# Shaping a minibinder for TW312

How do you grip a surface where oily and charged side chains sit side by side? Covering a nonpolar group frees it from water, but covering a charge is costly unless a partner replaces that water. This is the problem posed by a site on the UPF0102 protein TW312 from Tropheryma whipplei, where phenylalanines lie among lysines, glutamates and an arginine.

Here is the target: MTHDVSKYALGRIAEDKACNYLSVNGYIVLDRNWYCRFGELDIIARKNGVIVAVEVKGGKRNADYPICNITVKKLSKLTFLLKAWLHENKLNEFCIDLRIDAVSVTFIPELQIRHFVGIL

And here is our starting design, a helical minibinder of 93 residues: MSEIFRELLEKLIEVLEEAIEAAPDSEEAQIEYVLKISDIFRLLMKNGSEENKKKVLKIYNDFFKAESAADGAGKFDAKVYEDAIEQTREILQ

Modelled complex:
């Protein structure tokens, strides 16, 4: 009998699936699980000159998960964190287009990945 | 310097002073001030001479480095904002 995957392990598997999905879809993954004193970013990636922070939402069931779970407050925090990542990497944010995406990853009844581009 | 650039520097000082007076004690409030300040720097970078843009970019990088470098306690540090005000006033002189 299969064991339920713990929430921590499910989150790590979801991030791995999200990274693979992004790579297959032409993104270059620049960093993962980056943090500073204000919080953390799940995935930072680049495509077509845009640097994107990707928030990963893992879940067991293929329910429609996620847009309602990323508030304006959370979006502001993710935007700030992406600017902090740019500064740490000595990139000039005034010359770079930035974007926040979400990826949901669910497993039951089958693996489903949904990519939400530009969650404003 | 152009009138628009001067007005933006004065607005920057105003917002930095607002942050000091508010002394925000939540992470959310601190982030909101930093993003507001960042938006003003973006406008400064669109409206300055190349010499003034270099000065402004240095102020922003110093501000953001100091604001983001704390040990994770989330505490507001007025000195960071005061330093940015002093540097901004030097441009206005």
């Amino acid at each position: 009998m299969t064991h339920d995957v713990s929430k921590y392990a499910l989150g790590r598997i979801a991030e791995d699936k999200a990274c693979n999905y992004l790579s297959v879809n032409g993104y270059i993954v620049l960093d993962r699980n980056w943090y500073c004193r204000f919080g953390e970013l799940d995935i930072i990636a680049r495509k077509n000159g845009v640097i994107v922070a990707v928030e990963v939402k893992g879940g067991k069931r293929n329910a429609d998960y996620p847009i309602c779970n990323i508030t304006v407050k959370k979006l502001s925090k993710l935007t700030f964190l992406l600017k902090a990542w740019l500064h740490e990497n000595k990139l000039n944010e005034f010359c770079i287009d930035l974007r926040i995406d979400a990826v949901s990853v669910t497993f039951i009844p089958e693996l489903q990945i949904r990519h939400f581009v530009g969650i404003l | 310097m152009s009138e628009i650039f001067r007005e933006l520097l004065e607005k920057l000082i105003e917002v930095l002073e607002e942050a000091i007076e508010a002394a925000p004690d939540s992470e959310e409030a601190q982030i909101e001030y930093v993003l507001k300040i960042s938006d003003i720097f973006r406008l400064l970078m669109k409206n300055g001479s190349e010499e003034n843009k270099k000065k402004v970019l240095k102020i922003y990088n110093d501000f953001f480095k100091a604001e983001s470098a704390a040990d994770g306690a989330g505490k507001f540090d007025a000195k960071v904002y005061e330093d940015a005000i002093e540097q901004t006033r030097e441009i206005l002189q």

The binder's second and third helices meet a target helix and the nearby loops. Nobody has measured binding here, so every structure and outcome is a computed prediction. At each step we compare a variant with the working design, the best one so far.

1. Is K65S a favourable mutation for binding the target? Yes, the prediction is favourable. On the binder's third helix, K65 rests against the target's H87, and serine keeps that contact, while binder L57 gains one with target N92. A long, charged side chain may be unnecessary here, though the contacts offer no clear explanation. We carry K65S forward.

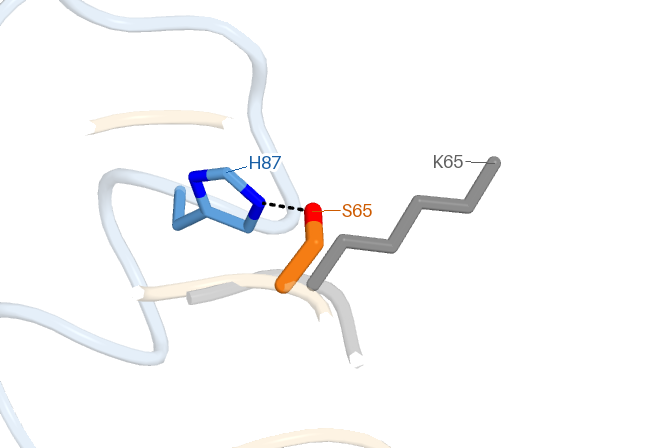
K65S beside target H87, with the old side chain in gray, the new one in orange and the target in blue. Here and below, any dashes link polar atoms that lie close in one sampled model; the text goes by what most predictions agree on, which may be fewer bonds.

2. What does S68L/R89K do to affinity? It raises predicted affinity greatly. On the third helix, S68 only grazes the target's R37 and F38, whereas leucine settles against target F38, A84 and H87. Binder position 89, on the fourth helix, makes no lasting contact as either arginine or lysine. Burial of nonpolar surface by leucine is a plausible reason, but the mutations arrive together and we cannot divide the credit. Both join the working design.

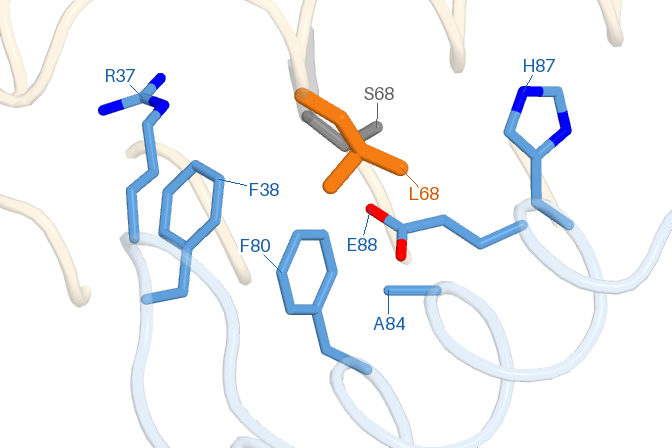
S68L among target R37, F38, F80, A84, H87 and E88.

3. Would the L35N/S65D variant bind less well than the working design? Yes, far less well, according to the prediction. On the second helix, L35 lies against target S76, F80 and K83. Asparagine still touches F80 and hydrogen-bonds to S76, but lets go of K83. Binder S65 by now hydrogen-bonds to target H87, as does the aspartate replacing it. Lost nonpolar packing or the added charge could be responsible, and a new salt bridge from binder D39 to target K83 evidently does not compensate. We keep neither mutation.

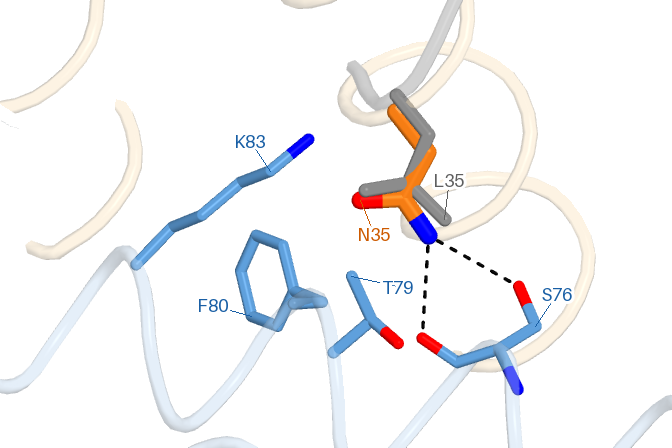
L35N with target S76, T79, F80 and K83.

4. Is S38H neutral as far as binding goes? No, it is predicted to be detrimental. The binder's S38, on the second helix, hydrogen-bonds to target K83 and E93. Histidine merely brushes those two and F94, and binder R42 loses its salt bridge to target E93. A small hydroxyl probably fits between the charged groups in a way that a ring cannot. Serine stays.

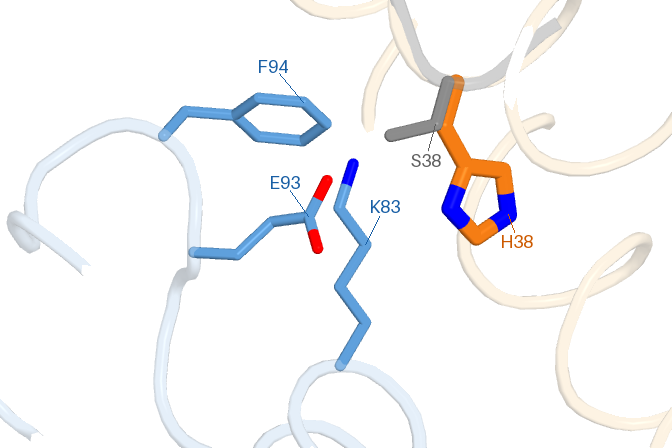
S38H with target K83, E93 and F94.

5. If E27L were the only difference from the working design, would binding remain the same? Yes, modelled binding is about the same. E27, on the second helix, touches target F38 and forms a salt bridge with target K77. Leucine keeps only the F38 contact, while binder Q30 gains a hydrogen bond to target R37. Either the bridge is worth little, as is common near water, or the new contacts offset its loss. We retain E27.

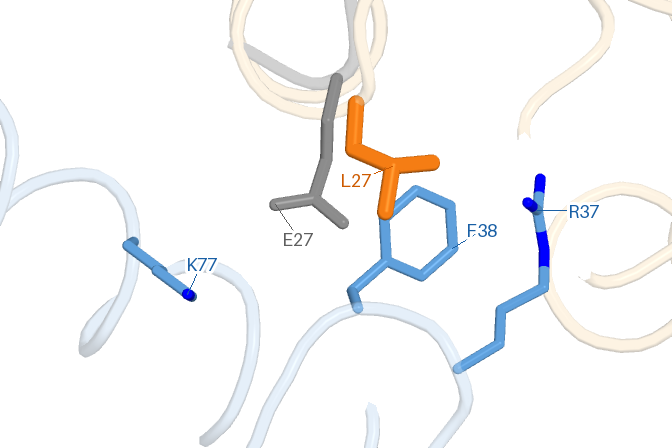
E27L near target R37, F38 and K77.

6. Does the F64W variant hold on to the target more tightly? Seemingly yes, though the predicted gain is slight. From the third helix, either ring lies against target F80, K83, A84 and H87. With tryptophan, binder L68 also reaches target C36, and binder S38 presses against target K83. The larger ring may cover the same patch more fully. We adopt F64W.

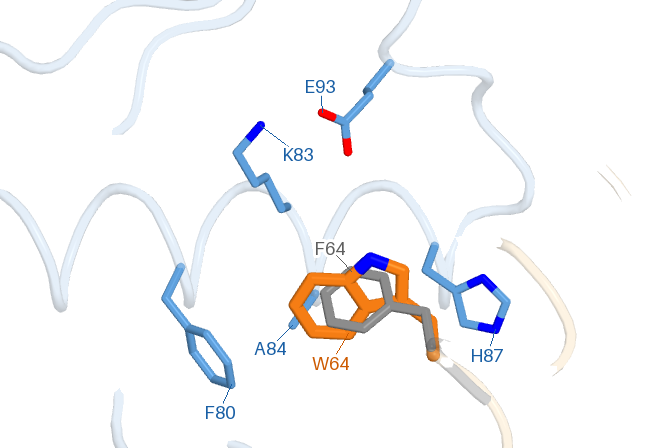
F64W among target F80, K83, A84, H87 and E93.

7. Could you say whether W64D is favourable for binding? It is strongly unfavourable in the prediction. Tryptophan spans target F80, K83, A84 and H87, but with aspartate the binder cannot be placed reliably, so we have no new contacts to read. Presumably a short, charged group cannot replace a broad ring on this patch. W64 remains.

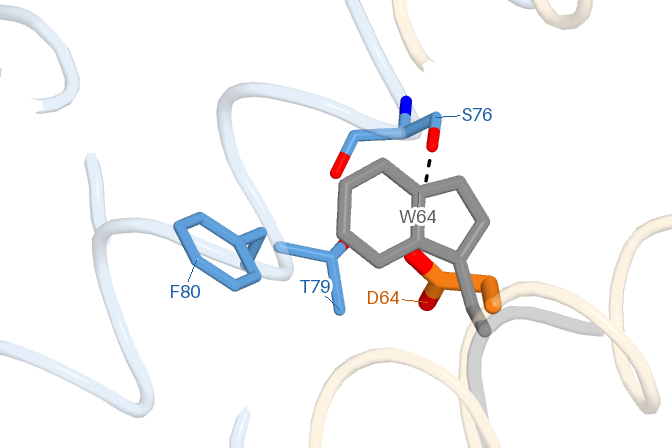
W64D, with the old binder overlaid on the new pose, near target S76, T79 and F80.

8. What happens to affinity with L35N/W64F? Computed affinity falls. Asparagine trades leucine's packing against target S76, F80 and K83 for hydrogen bonds to S76, while phenylalanine touches the same target residues as tryptophan. Binder E27 also loses its salt bridge to target K77. Step 6 suggests that the smaller ring costs only a little, so L35N may contribute too. The working design is unchanged.

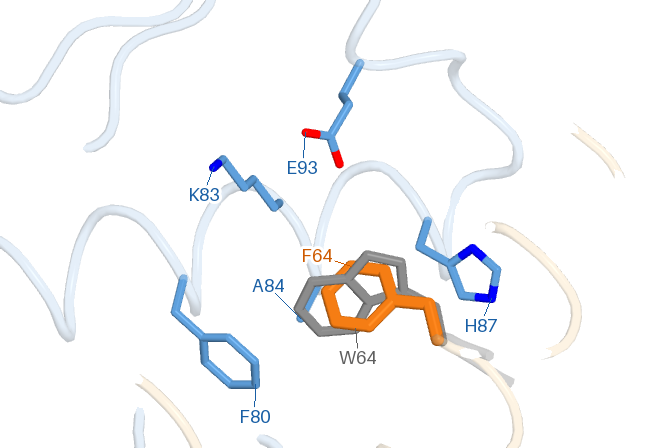
W64F with target F80, K83, A84, H87 and E93.

9. Would E67Y make the design bind less well? No, it is expected to bind about as well. E67, on the third helix, has a salt bridge and a backbone hydrogen bond to target R37. Tyrosine preserves the backbone bond and exchanges the bridge for packing against target F38 and F80. That looks like an even trade, and we stay with glutamate.

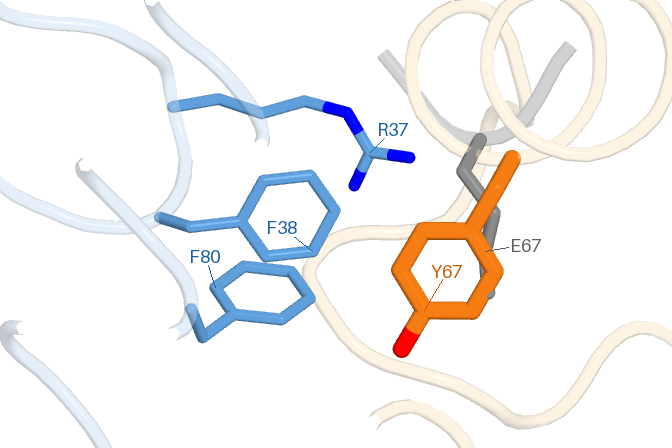
E67Y beside target R37, F38 and F80.

10. Is L68F a neutral change for binding? No, the prediction makes it very detrimental. In the working design, L68 nestles against target C36, F38, A84 and E88. Phenylalanine keeps all but E88 and adds a backbone hydrogen bond to target R37. Elsewhere, binder I31 and L57 lose touch with target K77 and N92 respectively, and binder S65 loses its backbone bond to target H87. Such scattered changes suggest that the bulkier, stiffer ring shifts how the binder sits. We keep leucine.

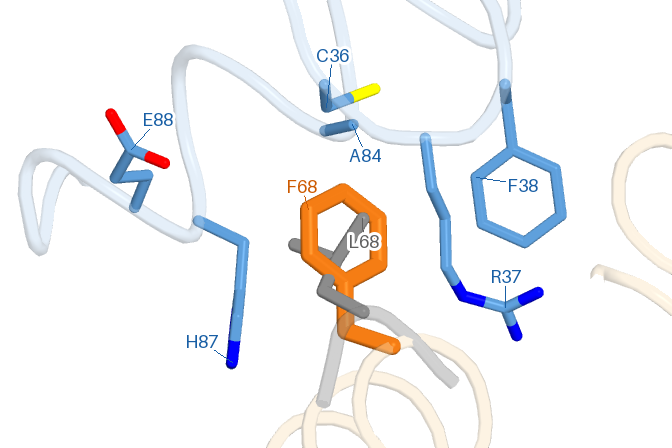
L68F among target C36, R37, F38, A84, H87 and E88.

11. With A73Y as the only difference, would binding stay where it is? Yes, roughly so in the prediction. Position 73 lies in a binder loop, and alanine and tyrosine alike only skim target R37. Backbone hydrogen bonding to that arginine moves from binder A70 to A69 and G74, but the added ring seems to find little to cover. We leave A73 alone.

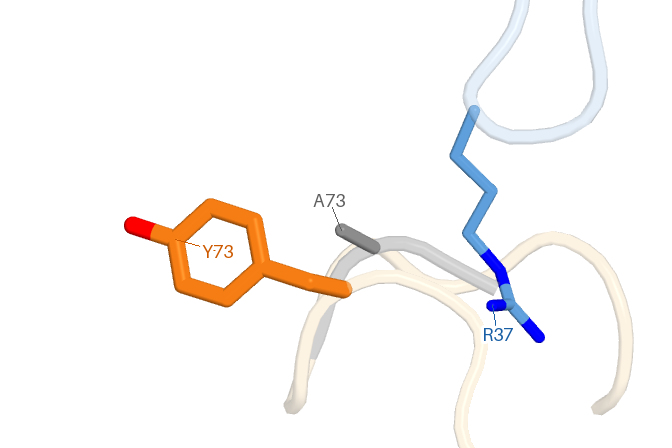
A73Y near target R37.

12. Does the W64L variant grip the target more tightly? Seemingly not, as its modelled grip loosens slightly. Of tryptophan's partners on the target, F80, K83, A84 and H87, leucine reaches only H87. Binder E27 and I31 gain contact with target F38, which may soften the loss. Set beside aspartate, leucine suggests that nonpolar character matters most here, with breadth adding a little. Tryptophan stays.

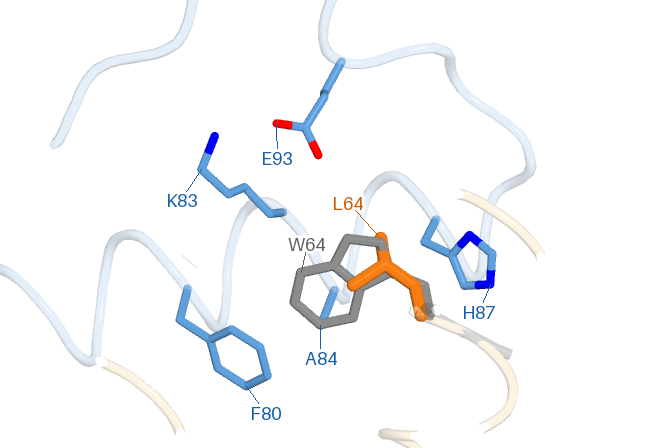
W64L with target F80, K83, A84, H87 and E93.

13. Would you call R42S favourable for binding? It is predicted to be neutral, neither helpful nor harmful. R42, on the second helix, leans on target F94 but also sits close to the like charge of target K83. Serine removes that pairing and still touches F94, so the repulsion is probably minor or balanced by what the longer chain provides. R42 is retained.

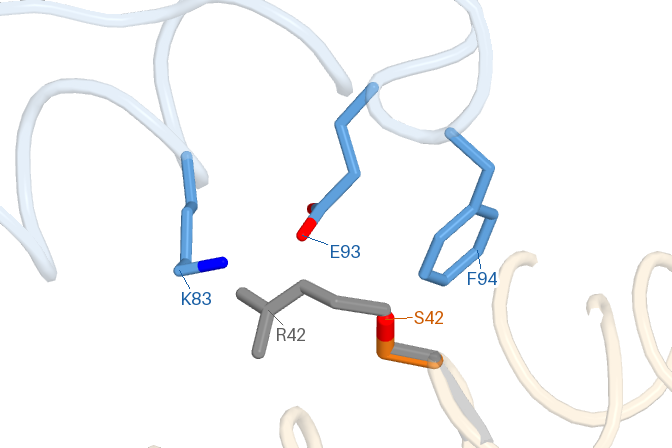
R42S near target K83, E93 and F94.

14. What does N61H do to affinity? It leaves computed affinity essentially alone. On the third helix, asparagine and histidine both rest against target H87. Binder E27 gains contact with target F38, while binder L57, S65 and L68 each give up an interaction, apparently with little net effect. We keep N61.

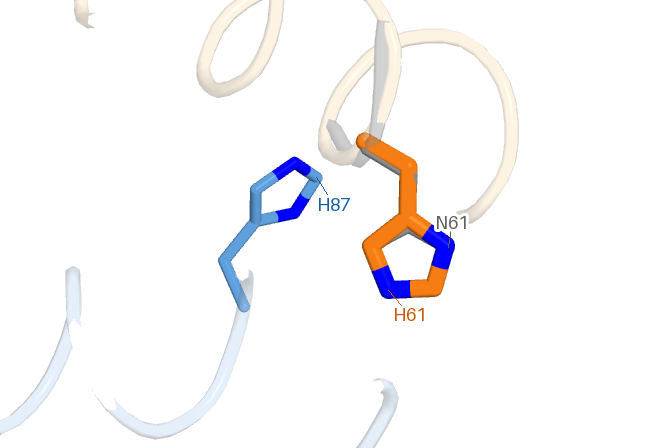
N61H beside target H87.

15. Would a variant with L35N alone bind less well than the working design? Yes, it is predicted to bind far less well. Leucine's packing against target S76, F80 and K83 gives way to hydrogen bonding with S76. Further along the second helix, binder S38 loses its hydrogen bond to target E93, and binder F41 leaves target F94. The new polar bond seems a poor substitute for nonpolar packing, which also fits steps 3 and 8, although the contacts do not establish why the loss is smaller in step 8. L35 stays.

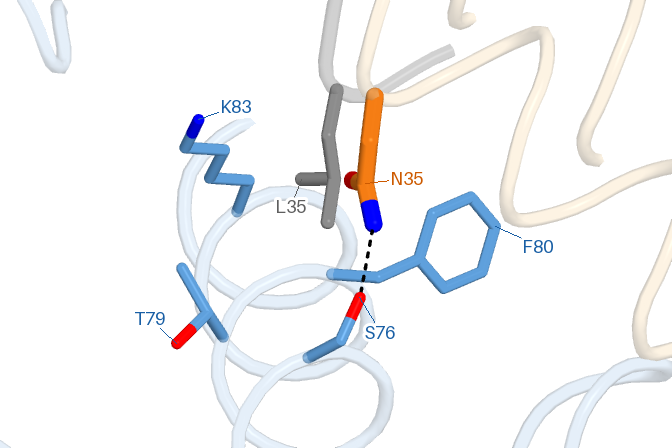
L35N among target S76, T79, F80 and K83.

The best design overall is therefore the one from step 6. It carries F64W/K65S/S68L/R89K, has a confidently modelled interface, and is predicted to bind far better than the start.

Here is its sequence: MSEIFRELLEKLIEVLEEAIEAAPDSEEAQIEYVLKISDIFRLLMKNGSEENKKKVLKIYNDFWSAELAADGAGKFDAKVYEDAIEQTKEILQ

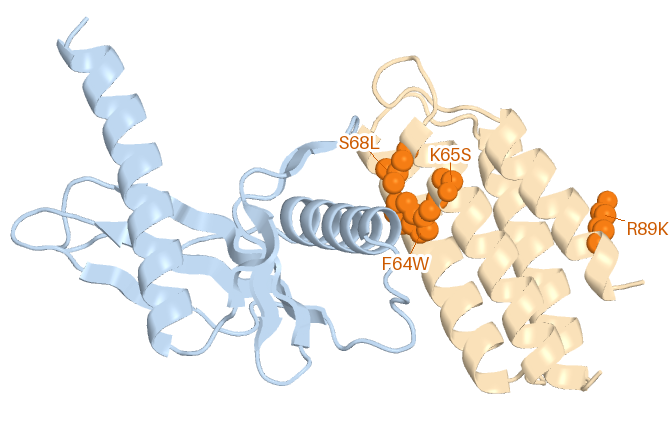
The whole final complex, with the target in pale blue, the binder in pale orange and the side chains that differ from the start as orange spheres.

So what does this target want from a binder? The predictions favour a nonpolar centre built from binder positions 35, 64 and 68, covering target F38, F80, A84 and their neighbours. They favour leucine at 35, a broad aromatic at 64, with tryptophan slightly ahead, and leucine at 68. Beside that centre they prefer small polar side chains, with binder S38 hydrogen-bonding to target K83 and E93, and binder S65 to target H87. Binder F41, M45, L57 and Y60 cover target F94, though no step tests them, and binder positions 27, 42, 61, 67 and 73 each tolerate the one replacement tried. What the predictions discourage in the binder is asparagine at 35, a negative charge at 64, and a bulky ring at 38 or 68.